Researcher: A lysine at the very end of the chain marks the site on this target, a DUF4318 domain-containing protein from Clostridium.

The target sequence is: MKLFRKTFVVELKDSLQYPSANTICDTILKQESNVEFISKEKPVIFKLDNVIYEVKITMARGGYELACKEIK

The starting nanobody, numbered sequentially rather than by an antibody scheme, is: QVQLVESGGGLVQAGGSLRLSCVVSGSTISENLMGWYRQAPGKQRELVAAILPSGTTIYVDSVKGRFTISKDNAKKTVYLQMNSLKPEDTADYFCNLILLGGNSESVWGQGTQVTVSS

Modeller: Every structure and effect here is computed from a prediction of the interface, not measured. The starting nanobody, our first working design, has no reliable pose.

Researcher: Evaluate L100W in the nanobody's CDR3: better binder, worse, or equivalent?

Modeller: Equivalent, by prediction. The leucine had no dependable placement, while the tryptophan lies against the target's K47 and I52. That extra surface brings no advantage, so leucine stays.

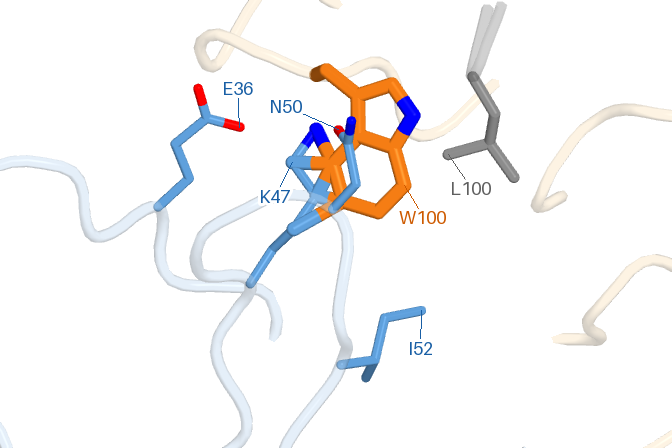
L100W near target E36, K47, N50 and I52, with the old side chain gray, the new one orange and target residues blue. Here and below, any dashes link polar atoms that lie close in one sampled model; the text follows the consensus of the predictions, so the two can differ.

Researcher: I need a binder at least as good as the working design. Does S106R, in CDR3, clear that bar?

Modeller: Yes, and it is predicted to far surpass it. The complex now has a defined pose, with R106 forming a salt bridge to target E36 and a hydrogen bond to the backbone of F37. Arginine's reach and positive charge, which serine lacks, probably anchor the loop to this strand. We keep it.

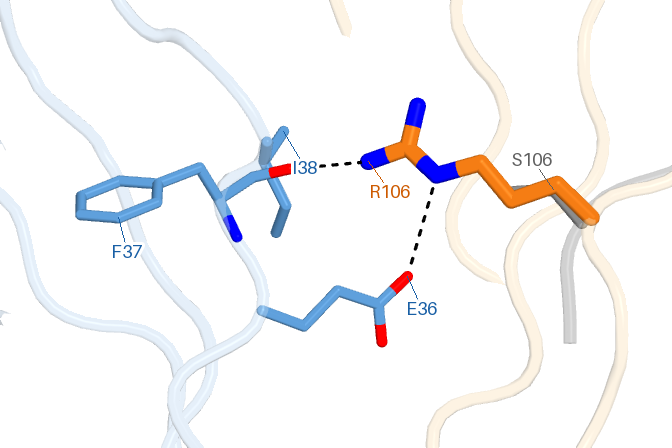
S106R beside target E36, F37 and I38.

Researcher: Does the nanobody bind better with T28S in CDR1 plus R106S?

Modeller: No, the prediction is far worse. T28 had no consistent contact, whereas R106 held target E36 and F37, and the pose becomes uncertain. Losing arginine is the likely cause, given the previous trial. Neither substitution is kept.

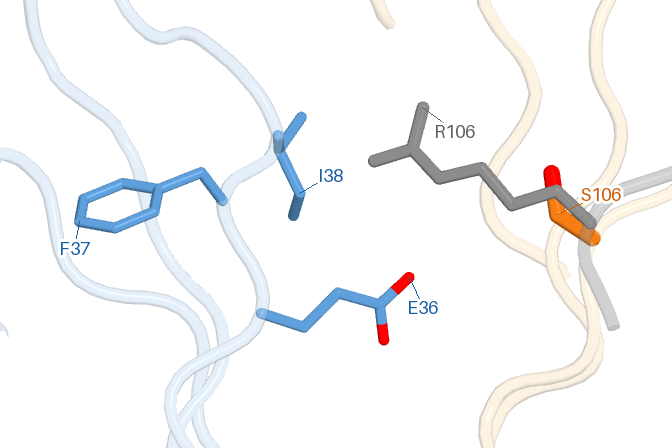
R106S with target E36, F37 and I38.

Researcher: What happens to binding with L99D and R106S, both in CDR3?

Modeller: It likely goes down, so both are dropped. L99's backbone hydrogen bond to target K47 disappears along with the arginine's bonds, and neither new residue keeps a stable contact. The aspartate's own effect cannot be separated out.

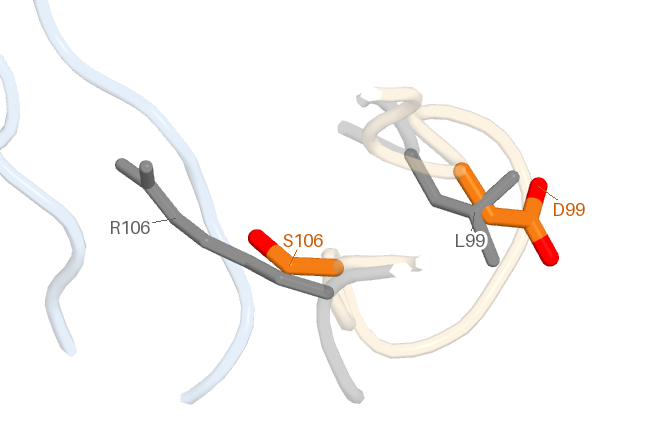
R106S and L99D in the nanobody.

Researcher: How does G101S in CDR3 rate: better, worse, or equivalent?

Modeller: Equivalent in the model. Glycine and serine both just graze target K47 and N50, so the hydroxyl seems to add little. Glycine remains.

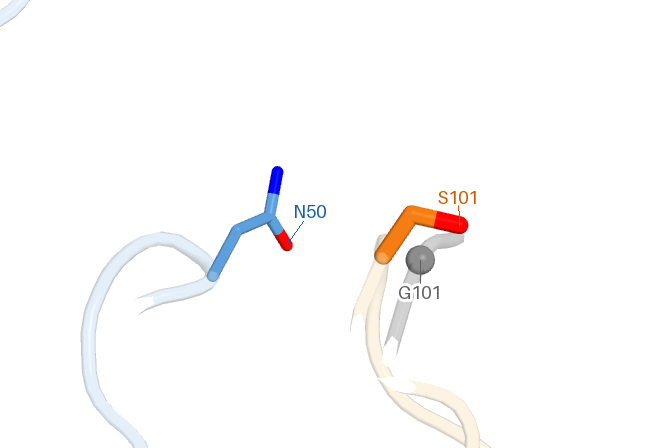
G101S near target N50.

Researcher: Does S54A in CDR2, together with L100P, at least match the working design?

Modeller: No, it is expected to fall short. Alanine rests on target K72, the terminal lysine, but lacks the hydroxyl for serine's hydrogen bond to its backbone. Proline loses leucine's packing on target I52, and the nanobody's framework Y37 loses its bond to the backbone of target I38. Either substitution could be responsible, and neither stays.

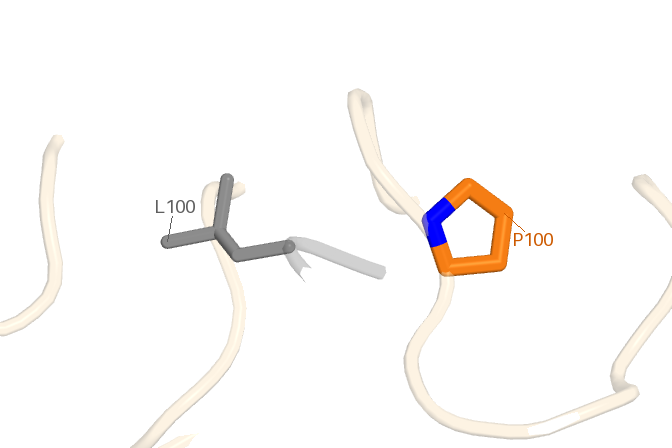
L100P in the nanobody.

Researcher: Is binding better with L52V in CDR2?

Modeller: No, it is predicted to be worse. Leucine spans target I71 and K72, while the shorter valine reaches only I71. The nanobody's T56 picks up contact with I71, apparently too little to compensate. We retain leucine.

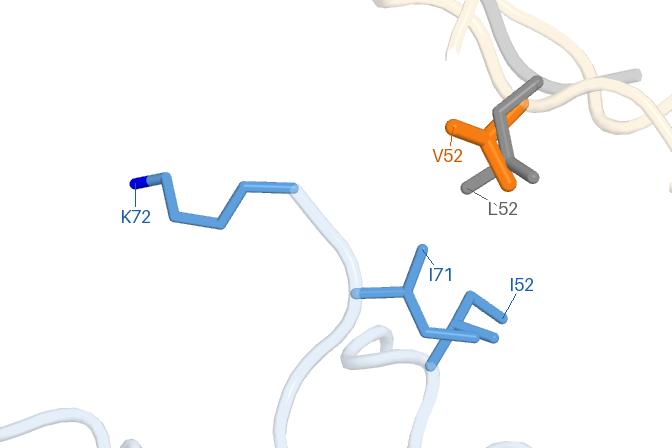
L52V among target I52, I71 and K72.

Researcher: What do S54G and the CDR3 substitution I98Y do to binding?

Modeller: It likely stays put. Glycine gives up the hydrogen bond to target K72. Tyrosine keeps isoleucine's packing on target I38, adds K47 and hydrogen-bonds to E36. Elsewhere, the nanobody's L33 and L52 gain packing and T56 gains a backbone bond to K72, but Y37 and L99 lose their hydrogen bonds. Gains and losses may cancel, and the working design stands.

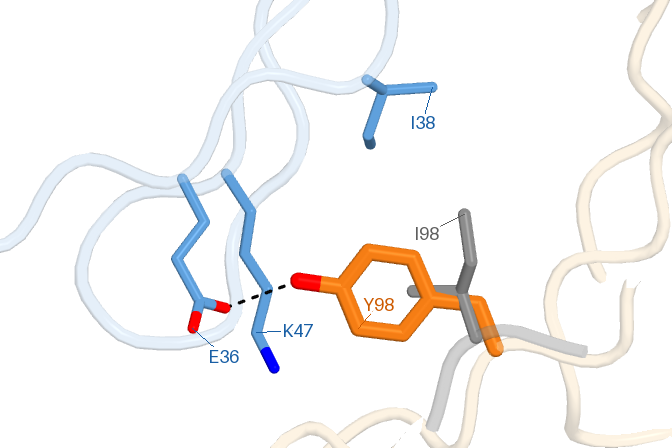
I98Y with target E36, I38 and K47.

Researcher: Evaluate S54T with Y59F, both in CDR2.

Modeller: A better binder, as modelled, and both carry forward. Threonine preserves the hydrogen bond to target K72's backbone and adds packing on that residue, plausibly through its methyl group. Position 59 only brushes target P43 with either ring. The contacts point to threonine, though this trial does not isolate it.

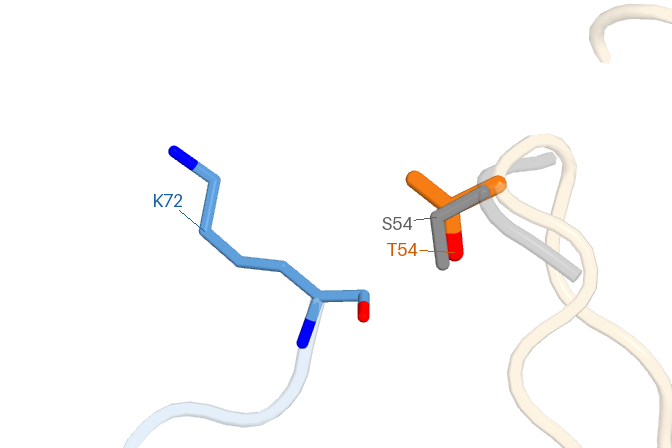
S54T beside target K72.

Researcher: Does I58R in CDR2 meet the bar set by the working design?

Modeller: No, it is predicted to fall far short. Isoleucine sat against target I45 and I71, a natural hydrophobic match. With arginine in this design there is no trustworthy pose, so the contacts cannot show why. Isoleucine stays.

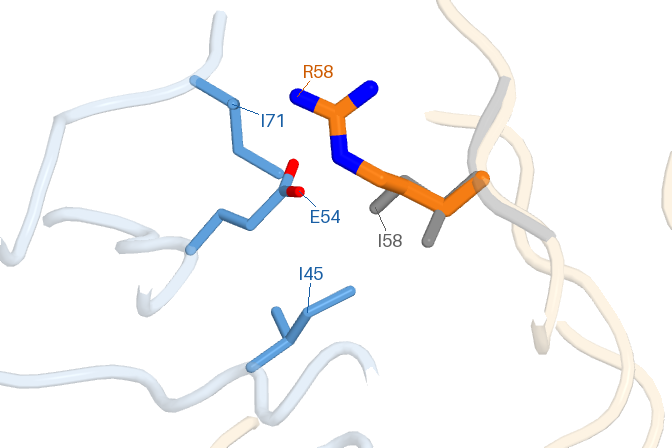
I58R with target I45, E54 and I71.

Researcher: Does L99P improve binding?

Modeller: Yes, the predicted gain is large, and it joins the working design. The backbone hydrogen bond to target K47 survives, presumably through the carbonyl, since proline has no amide hydrogen. The nanobody's L33 and I98 gain packing on target I38, and R106 on E36, although S104 loses hydrogen bonds to E36 and K47. Proline may stiffen CDR3 in a shape that seats its neighbours well.

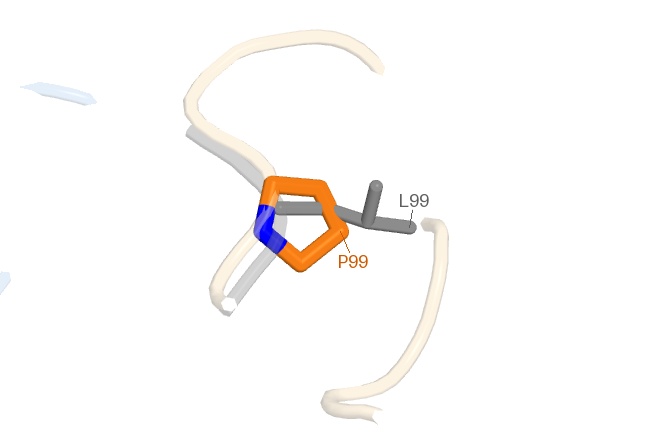
L99P in the nanobody.

Researcher: What happens if F59Y restores the tyrosine?

Modeller: Binding likely stays the same, and we keep phenylalanine. Both rings merely skim target P43. That suggests threonine supplied the earlier gain from S54T with Y59F.

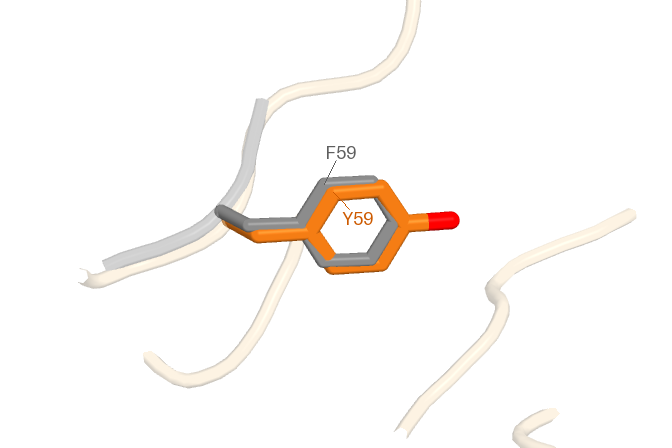
F59Y in the nanobody.

Researcher: Is L100H better, worse, or equivalent?

Modeller: Worse, according to the prediction. Leucine's packing on target I52 gives way to a faint contact with N50. The more polar histidine probably suits that hydrophobic spot less well, so leucine remains.

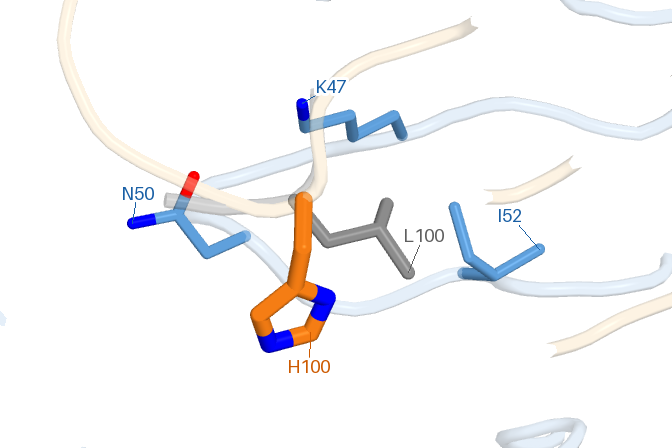
L100H near target K47, N50 and I52.

Researcher: Does I58R combined with G101S clear the bar?

Modeller: Yes, it is expected to surpass the working design, and both are adopted. Arginine retains the packing on target I45 and I71 and adds packing and a salt bridge with E54, fitting hydrophobic neighbours with its stem and an acid with its tip. Position 101 still only grazes target N50, but the nanobody's G102 gains a backbone hydrogen bond there, while R106 loses some packing on E36.

Alone, I58R fared far worse and G101S was neutral, but both trials preceded L99P. The proline, the serine or both may let the arginine settle, so neither new substitution gets sole credit.

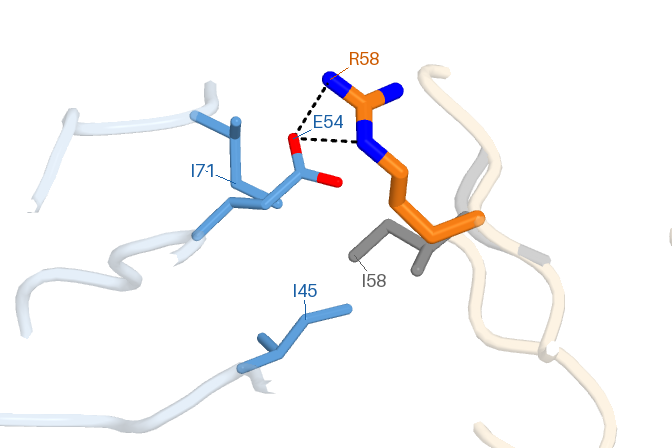
I58R among target I45, E54 and I71.

Researcher: Does the nanobody bind better with I98V and L100P?

Modeller: No, far worse in the model, and both are discarded. I98 and L100 covered target I38 and I52, and without them no dependable pose emerges. Lost hydrophobic packing or a loop strained by consecutive prolines could explain it.

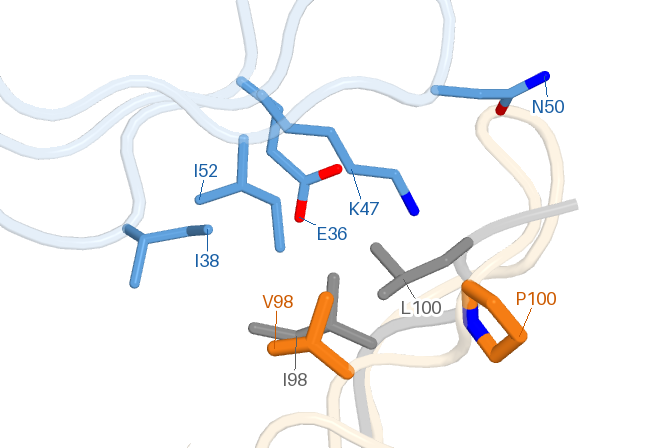
L100P and I98V with target E36, I38, K47, N50 and I52.

Researcher: What becomes of binding with F59I?

Modeller: It likely holds steady. Isoleucine hardly meets target P43, just like phenylalanine. The nanobody's L52 gains packing on target I52, and R106 on E36, without evident benefit. Phenylalanine stays.

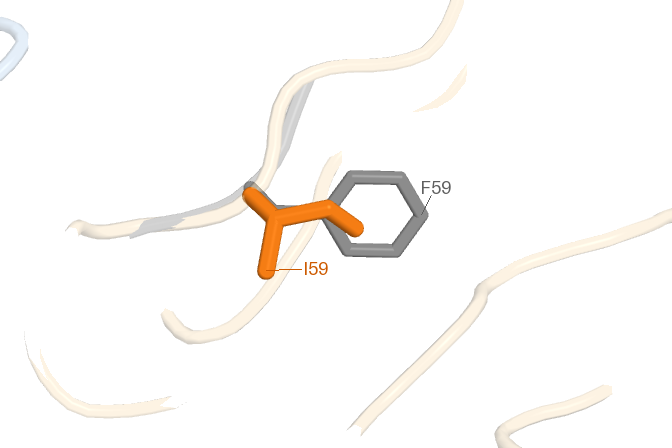
F59I in the nanobody.

Researcher: Evaluate L33W in CDR1 together with R58F.

Modeller: A far worse binder by prediction, with no reliable pose. L33 lay against target I38 and I52, where tryptophan may be too bulky, and phenylalanine cannot reproduce R58's salt bridge to target E54. Either could be the cause, and neither is kept.

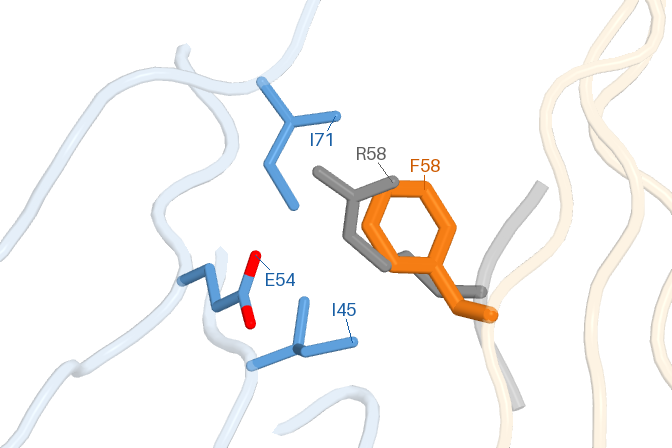
R58F with target I45, E54 and I71.

Researcher: Which design is best overall?

Modeller: The one carrying S54T, I58R, Y59F, L99P, G101S and S106R. It has a confidently modelled interface and is predicted to bind far better than the start.

Its sequence is: QVQLVESGGGLVQAGGSLRLSCVVSGSTISENLMGWYRQAPGKQRELVAAILPTGTTRFVDSVKGRFTISKDNAKKTVYLQMNSLKPEDTADYFCNLIPLSGNSERVWGQGTQVTVSS

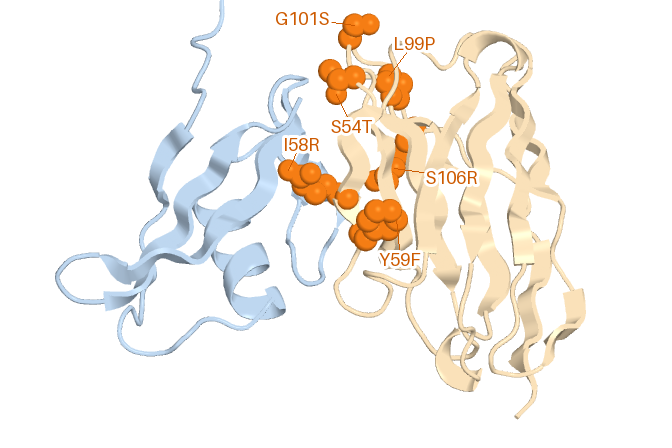
The final complex, with the target pale blue, the nanobody pale orange and side chains that differ from the start as orange spheres.

Researcher: What does this target want from a binder?

Modeller: The predictions favor hydrophobic packing flanked by charge pairs and backbone hydrogen bonds. In CDR3, they favor arginine at 106 for target E36 and F37, and proline at 99, whose backbone bonds to target K47. The nanobody's L33, I98 and L100 cover target I38 and I52, supported by framework Y37 and L47 around I38.

In CDR2, they favor leucine at 52 to span target I71 and K72, and threonine at 54 to both bond with and pack against K72. Arginine at 58 pairs with target E54, but was favored only alongside P99 and S101. Position 59 tolerates tyrosine, phenylalanine or isoleucine.

The predictions argue against removing R106, shortening L52 or putting histidine at 100. Proline at 100 and tryptophan at 33 also look risky, though each was tried only alongside another substitution.